The starting design was a 126-residue nanobody set against a loop-rich face of a carboxyltransferase domain-containing protein from Actinomycetes. All structures and binding effects described here were computed rather than measured.

Target sequence: MGEEAVLLELGSLDDVLLVHRALAAARPDGLVDLVPAARTVLAVTDARGPALAAVGAWLHTTAERVLRPDGGDAIASAAGASDRPEVVIPVRYDGADLLETAALLGMDADGLVARHTGCVWTVAFSGFAPGFAYLVGGAAWPLEVPRLSVPRTAVPAGAVALAGAFGGVYPRSSPGGWRIIGRTDTVLWDTAADPPARLVPGDRVRFVRVTA

Starting nanobody, numbered sequentially like the target: QVQLVESGGGLVQPGGSLRLSCAASGFSIDSEDVYAIGWFRQAPGQGLEAVAAIVGIGGSLYYADSVKGRFTISRDNSKNTLYLQMNSLRAEDTAVYYCAADLKLGPSPPIPFAYWGQGTLVTVSS

In silico complex, binder last:
């Protein structure tokens, strides 16, 4: 009569985040809980929820679909449209890595800033630290940014940064090797808010250059 | 070939101590290829929290505010093993603890801490 569960094991945290996003978007009615961990996703059901075999099939089918080579584009779509307003983040583009990052990409700093502010970013998934969101720009952002060769022990809260195909904002001080292009005073994690994270999956984000 | 295997979890009373170990293979934990190596934890139904890390070639130490002064991260390069000494344990420290590594030759896009152990459960209860 009690709760029953299926545990899906995956090869990496990245896989867990991608698969959990797709599962949450298609969560069956009556499922008791859906819990991601570092290498697993746990789905909990009971006598009133979906049958355990159906839950197992759903987990495996979703993981197979999502982890196909072209599943990355599907994950950005499966993050789902949000009815929340677009989040505007004011940025002072005085980051320590701005000039070097622009040069690596074959442009000057004003060019990189224009690209960054001209893109509407989507929160694909969360992770690493409370309030940290991985932003994707899709076709509007075709750039790839390598991480620093030596990471910083403590990146300050509000650091606006790039790595790989992702953008992001550090919500709190933490270690990090993403290239810092600017800073914002926008509060990204507030325990008094519902939800506490300012940026949640599916949100649209736009960066706006400010001088102060 | 990269593997991380945690051990040392268990049941402990509040105020007690526990030492976690993470045996690494497929890379040297003191190698220049190590971007960072550290400990994360996840309580049931909660998101991951970075607990402590050794960062960069200089070996600078990161601690979450919730554990500063109570937890100590260290490594023994001759055993290729990372440790987390946990003192003055509290009920809110109950979690699965994961050892994780961020290697310079890791996946692209560069997701932080792409390599994880299986986790070891720490339960702090009376």
């Amino acid at each position: 009569m009690g709760e029953e569960a299926v545990l899906l094991e995956l090869g990496s945290l990245d896989d867990v985040l991608l698969v959990h996003r797709a599962l949450a978007a298609a969560r069956p009615d009556g499922l008791v809980d859906l819990v991601p961990a570092a290498r697993t996703v746990l789905a909990v059901t009971d006598a009133r929820g979906p049958a355990l075999a159906a839950v197992g099939a759903w987990l495996h089918t979703t993981a197979e679909r999502v982890l196909r080579p072209d599943g990355g584009d599907a994950i950005a779509s499966a993050a789902g449209a949000s009815d929340r307003p677009e989040v505007v983040i004011p940025v002072r583009y005085d980051g320590a890595d701005l000039l070097e990052t622009a040069a690596l990409l074959g442009m000057d700093a004003d060019g990189l800033v224009a690209r960054h502010t001209g893109c509407v970013w989507t929160v694909a998934f969360s992770g690493f630290a409370p309030g940290f969101a991985y932003l994707v720009g899709g076709a509007a952002w075709p750039l790839e940014v390598p991480r620093l060769s030596v990471p910083r022990t403590a990146v300050p809260a509000g650091a606006v940064a790039l790595a790989g195909a992702f953008g992001g904002v550090y919500p709190r001080s933490s270690p990090g090797g993403w290239r810092i292009i600017g800073r914002t005073d926008t509060v990204l994690w507030d325990t008094a808010a519902d939800p506490p994270a300012r940026l949640v999956p599916g949100d649209r984000v736009r960066f706006v250059r400010v001088t102060a | 070939q990269v593997q991380l295997v945690e051990s040392g979890g268990g049941l402990v009373q509040p105020g007690g101590s526990l030492r976690l170990s993470c045996a690494a293979s497929g890379f040297s934990i003191d190698s220049e290829d190590v971007y960072a190596i550290g400990w994360f934890r996840q309580a049931p139904g909660q998101g991951l929290e970075a607990v402590a890390a050794i960062v960069g070639i200089g070996g600078s130490l990161y601690y979450a505010d919730s554990v500063k002064g109570r937890f100590t991260i260290s490594r023994d390069n001759s055993k290729n093993t990372l440790y987390l000494q946990m003192n003055s344990l509290r009920a809110e420290d109950t979690a699965v603890y994961y050892c994780a590594a961020d290697l310079k030759l890791g996946p692209s896009p560069p997701i932080p801490f792409a390599y994880w152990g299986q986790g070891t459960l720490v339960t702090v209860s009376s």

In CDR1, Tyr35 lay against target Arg147, Leu148, Pro151 and Gly177, hydrogen bonding to the Leu148 and Gly177 backbones. CDR2 residues Val55, Ser60 and Tyr62 covered target Pro151, Thr153, Ser174 and Pro175. In CDR3, Asp102 formed a salt bridge with target Arg147, while the stretch from Pro109 to Phe113 rested largely on the target's aromatic Phe128, Tyr134 and Phe166. Each mutant was compared with the reference, the best design up to that point.

The first mutant, Y35V with S60H and P112Y, ranked worse than the start. It had no reliable pose, so its contacts were unknown. Valine probably could not span the surface that the binder's Tyr35 had covered, though any of the three mutations could have contributed.

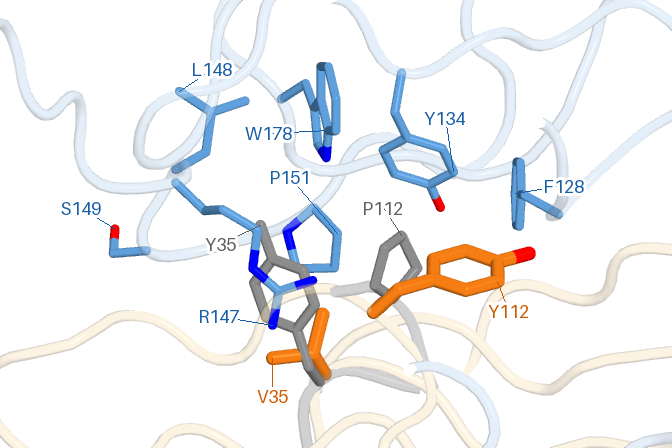
P112Y and Y35V on the earlier pose near target Phe128, Tyr134 and Pro151, with old side chains gray, new ones orange and target residues blue. Only one of the repeated predictions is pictured each time, with dashes for its possible hydrogen bonds; the text follows the consensus of the predictions, so the two can differ.

Pairing Y35V with P110Y also scored below the reference, and the placement was uncertain. The binder's Pro110 had nestled against target Arg147, Ala163 and Gly164, where a tyrosine may have been too bulky.

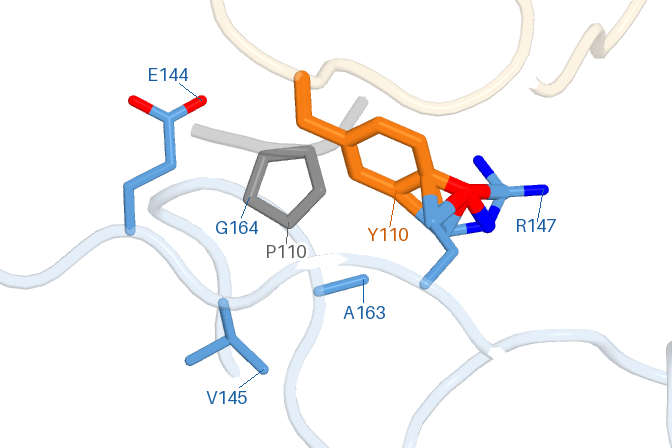
P110Y beside target Arg147, Ala163 and Gly164.

Y35Q, K104L and F113L together ranked worse, with no dependable structure. Binder Lys104 had only grazed target Ser149, so the likelier costs were the aromatic rings removed from beside target Pro151 and Phe128.

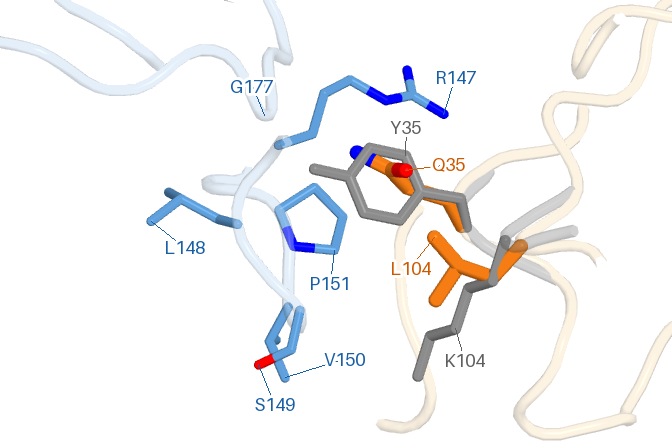
Y35Q and K104L on the earlier pose, near target Arg147, Ser149 and Pro151.

The Y35R and L103I mutant scored below the reference. Its pose was unresolved, but an arginine at binder position 35 would have brought positive charge close to target Arg147. Binder Leu103 had made little contact to lose.

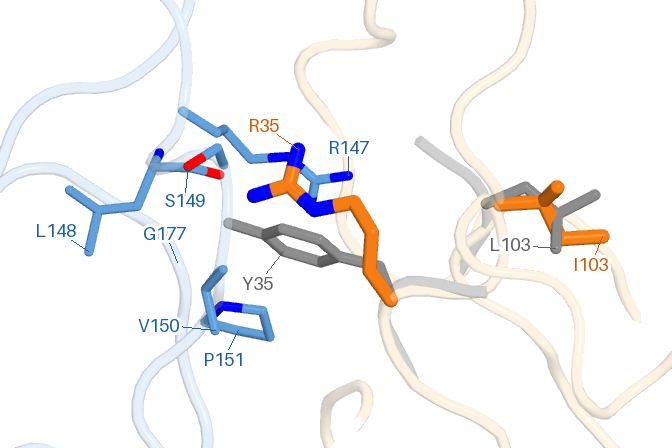
Y35R and L103I on the earlier pose, by target Arg147, Leu148 and Gly177.

Combining Y35Q with Y62L ranked worse. This removed the binder's rings from both target Pro151 and Pro175. Aromatic faces often pack well on proline, a plausible explanation that the uncertain model could not confirm.

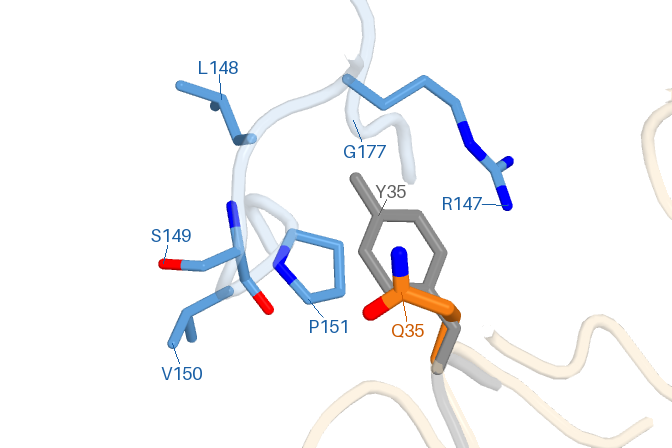
Y35Q on the earlier pose, with target Arg147, Pro151 and Gly177.

S60Y plus P110I scored below the reference and gave no clear pose. A large ring replaced the small serine beside target Thr153, and CDR3 lost a proline that may have held it in shape against target Ala163 and Gly164.

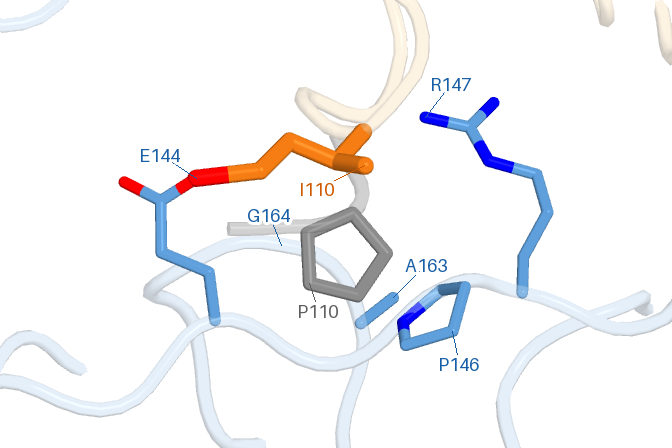
P110I near target Arg147, Ala163 and Gly164.

With Y35F, V55I and D102G, the nanobody ranked worse. The first two mutations were chemically modest, whereas glycine removed the charged partner of target Arg147. That made the salt bridge a suspect, although there was no trustworthy pose to inspect.

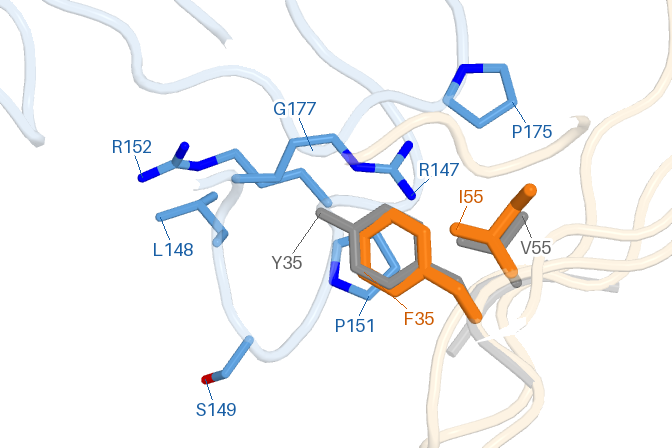
Y35F and V55I on the earlier pose, near target Arg147, Pro151 and Pro175.

L103I, S108T and I111R scored below the reference. Binder Leu103 and Ser108 had been peripheral, but Ile111 had leaned on target Tyr134 and Phe166. A charged arginine probably suited those rings less well, though its placement remained unclear.

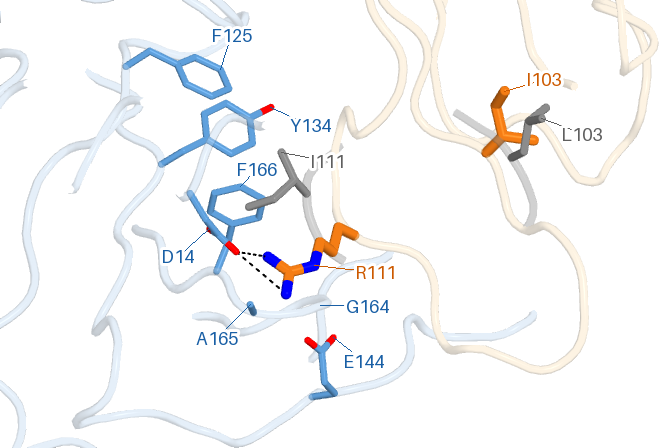
I111R and L103I with target Phe125, Tyr134 and Phe166.

The mutant carrying L61Y and D102Q ranked worse and could not be placed confidently. Binder Leu61 had hardly reached target Thr153. Glutamine can hydrogen bond but lacks aspartate's charge, so the loss of the salt bridge to target Arg147 was again a plausible cause.

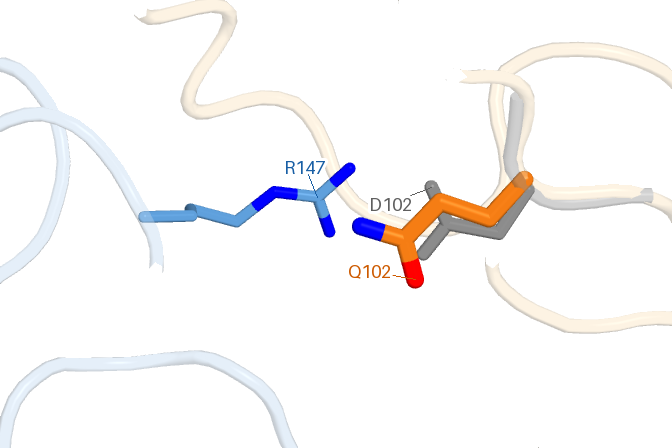
D102Q on the earlier pose, beside target Arg147.

S108Y with P109Y scored far above the start and became the reference. Binder Pro109 had touched target Phe166; in a shifted pose, Tyr109 lay against target Pro146 and Arg147 and hydrogen bonded to the Arg147 backbone. Binder Pro110 took over Phe166 and binder Ile111 reached target Phe125, while Tyr35 gave up its packing on target Leu148. The binder's Tyr108 held no steady contact, which suggested that Tyr109 and the reseated loop mattered more, but neither mutation was tested alone.

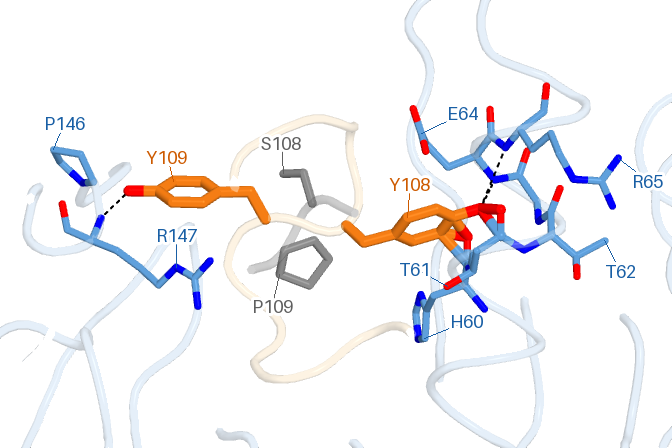
S108Y and P109Y near target Thr61, Pro146 and Arg147, with the old binder laid onto the new pose.

Adding G56Y, K104H and Y109Q to that design ranked far worse, leaving no convincing pose. Binder Gly56 and Lys104 had only skimmed the target. Removing the ring from target Pro146 and Arg147 may have hurt, as may forcing a tyrosine into a glycine's space.

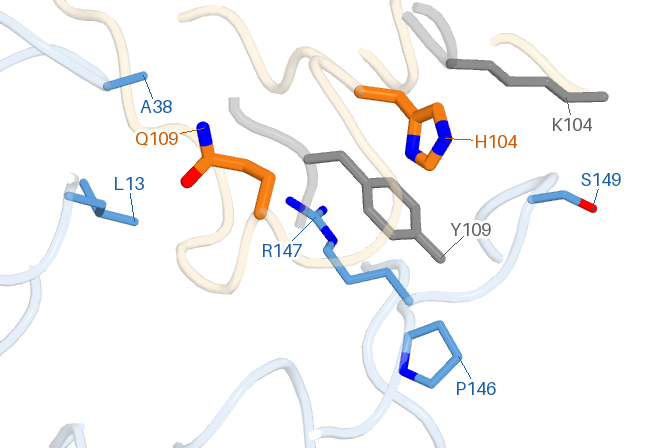
Y109Q and K104H by target Pro146, Arg147 and Ser149.

Y35F and A114P ranked better, and both were carried forward. Binder Phe35 kept the packing on target Arg147, Pro151 and Gly177 without the hydrogen bond to Leu148, so the hydroxyl appeared dispensable here. Binder Pro114 brushed target Ala51 and Ala54, where alanine had made no steady contact, and binder Tyr108 gained target Trp58. Proline might have stiffened CDR3, but the contacts did not clearly explain the gain.

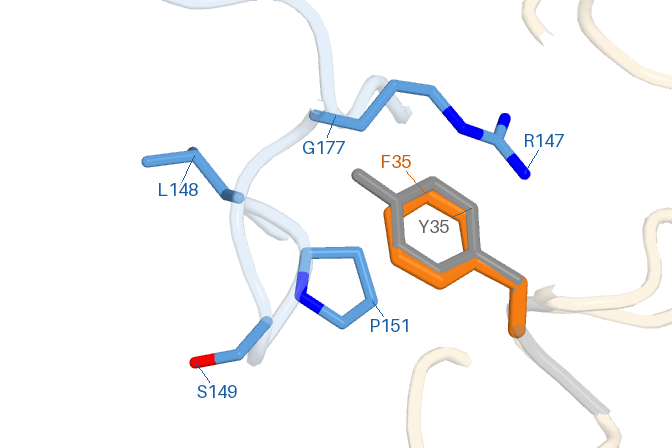
Y35F with target Arg147, Leu148, Pro151 and Gly177, the old binder laid onto the new pose.

Y108M together with P112Y scored far below this reference. Binder position 108 lost its hold on target Ala54 and Trp58. Binder Pro112 had sat among target Phe128, Tyr134 and Trp178, whereas Tyr112 made hydrogen bonds to target Tyr134, Ser174 and Pro175. The pose moved, and the nanobody's framework Phe40 left target Phe128. The new polar contacts apparently did not repay the lost packing.

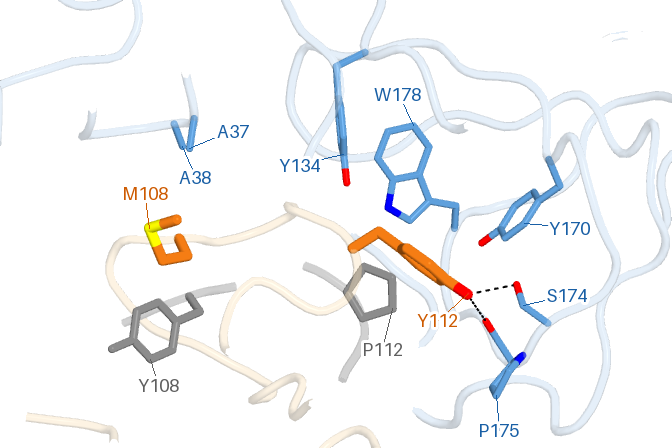
P112Y and Y108M near target Ala37, Tyr134, Ser174 and Pro175.

F35Y, L105N and P112L scored above the reference and replaced it. Binder Leu112 kept proline's contacts with target Phe128 and Trp178, extended to Phe132 and Tyr170, and used its backbone to hydrogen bond with target Tyr134. The restored Tyr35 bonded to the target's Leu148 and Gly177 backbones, while binder position 105 had no steady contact before or after. Some packing by binder Tyr108 and Ile111 was lost. Leucine plausibly filled the aromatic pocket better, though its share could not be separated.

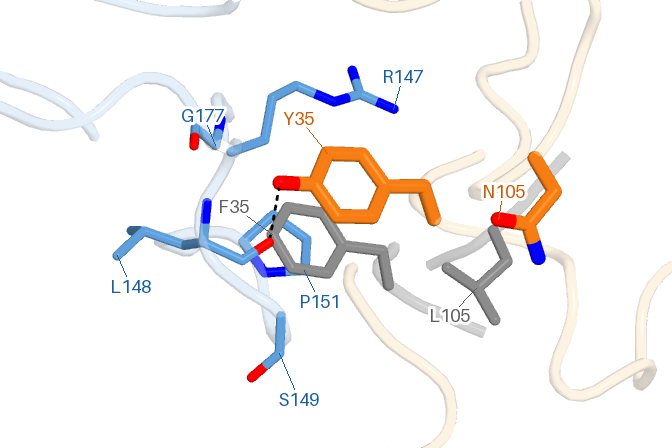
F35Y and L105N with target Arg147, Leu148, Pro151 and Gly177.

Next came L61Y, Y62Q and Y109D, which ranked worse. Binder Tyr62 had spread across target Thr153, Ala154 and Ser173 through Pro175, with a hydrogen bond to the Ser173 backbone; glutamine retained only Thr153. Binder Tyr61 found no steady partner. Asp109 gained a salt bridge to target Arg147 and a backbone hydrogen bond to target Thr61, seemingly too little to offset the lost rings.

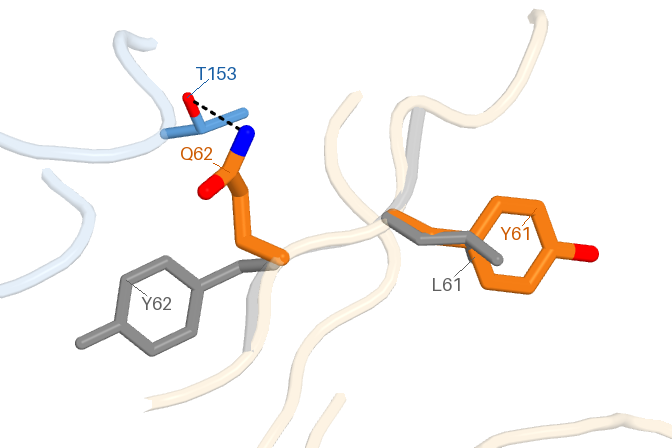
Y62Q and L61Y beside target Thr153, with the old binder laid onto the new pose.

L61F and K104T scored below the reference. Both binder positions stayed at the fringe of the interface, so their own contacts explained little. The neighboring Leu103 lost a backbone hydrogen bond to target Arg147, a possible indirect cost, even as binder Tyr108 picked up target Arg39.

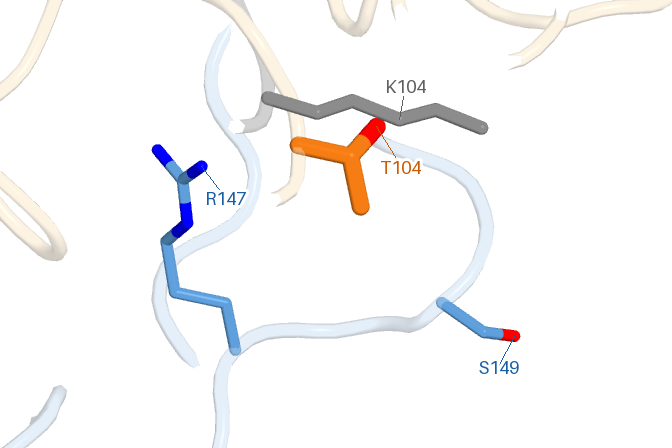
K104T near target Arg147 and Ser149.

The Y35Q and V55L mutant ranked far worse. Binder Leu55 met target Pro151, Thr153 and Pro175 just as valine had. Binder Gln35 hydrogen bonded to target Arg147 and Leu148 and still touched Pro151, but no longer packed against Arg147 or Gly177. The backbone bond from binder Leu103 also disappeared. Since phenylalanine had been tolerated at position 35, the missing ring was the likelier problem.

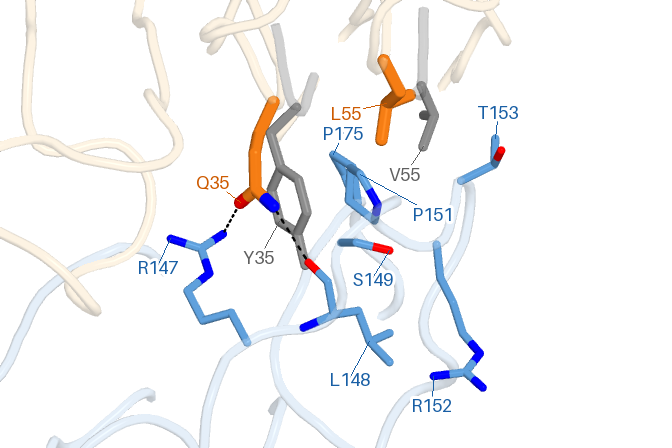
Y35Q and V55L with target Arg147, Leu148, Pro151 and Pro175.

Y62W with L103N ranked worse than the reference. Binder Asn103 preserved the backbone bond to target Arg147. In a shifted pose, binder Trp62 kept target Thr153, Ser174 and Pro175 but lost Ala154 and Ser173, including the hydrogen bond. That loss may have outweighed a new salt bridge between binder Glu49 and target Arg172.

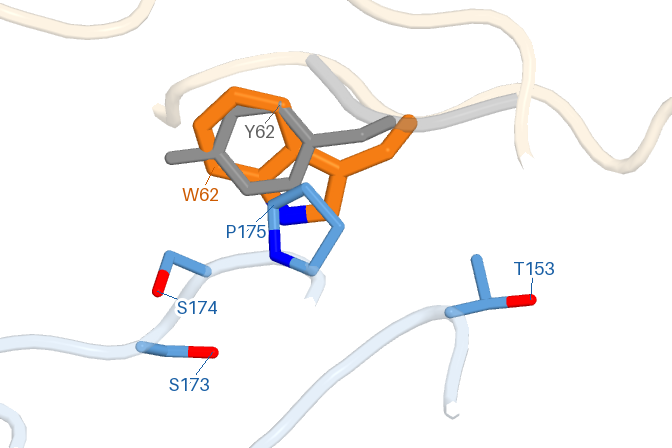
Y62W by target Thr153, Ser173, Ser174 and Pro175, with the old binder laid onto the new pose.

The best design overall carried L105N, S108Y, P109Y, P112L and A114P, with tyrosine back at position 35. It ranked far better than the start and had a confidently predicted interface.

Final sequence: QVQLVESGGGLVQPGGSLRLSCAASGFSIDSEDVYAIGWFRQAPGQGLEAVAAIVGIGGSLYYADSVKGRFTISRDNSKNTLYLQMNSLRAEDTAVYYCAADLKNGPYYPILFPYWGQGTLVTVSS

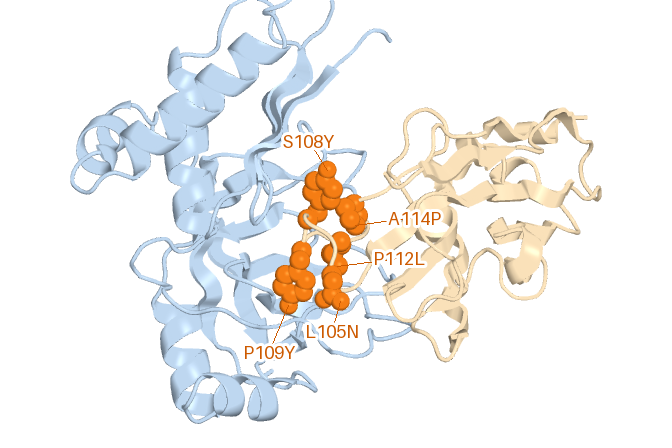
The final complex, with the target pale blue, the binder pale orange and side chains that differ from the start as orange spheres.

Against this target, the predictions favored a binder that surrounded target Arg147, with an aromatic ring at position 35, aspartate at 102, tyrosine at 109 and proline at 110. They favored nonpolar side chains on the target's aromatic patch: Ile111 on target Phe125 and Tyr134, Leu112 among target Phe128, Phe132, Tyr170 and Trp178, and Phe113 and Phe40 on target Phe128. In CDR2, they favored Val55 beside target Pro151, and Tyr62 with its ring on target Pro175 and its hydroxyl reaching the Ser173 backbone.

Every mutant carried several mutations, so these preferences remained inferences. The predictions argued against non-aromatic residues at binder position 35, removing the charge at 102, adding one at 111, replacing Tyr62, Tyr109 or Pro110, and putting tyrosine at 112. New hydrogen bonds and salt bridges tended not to pay when they came at the expense of packing.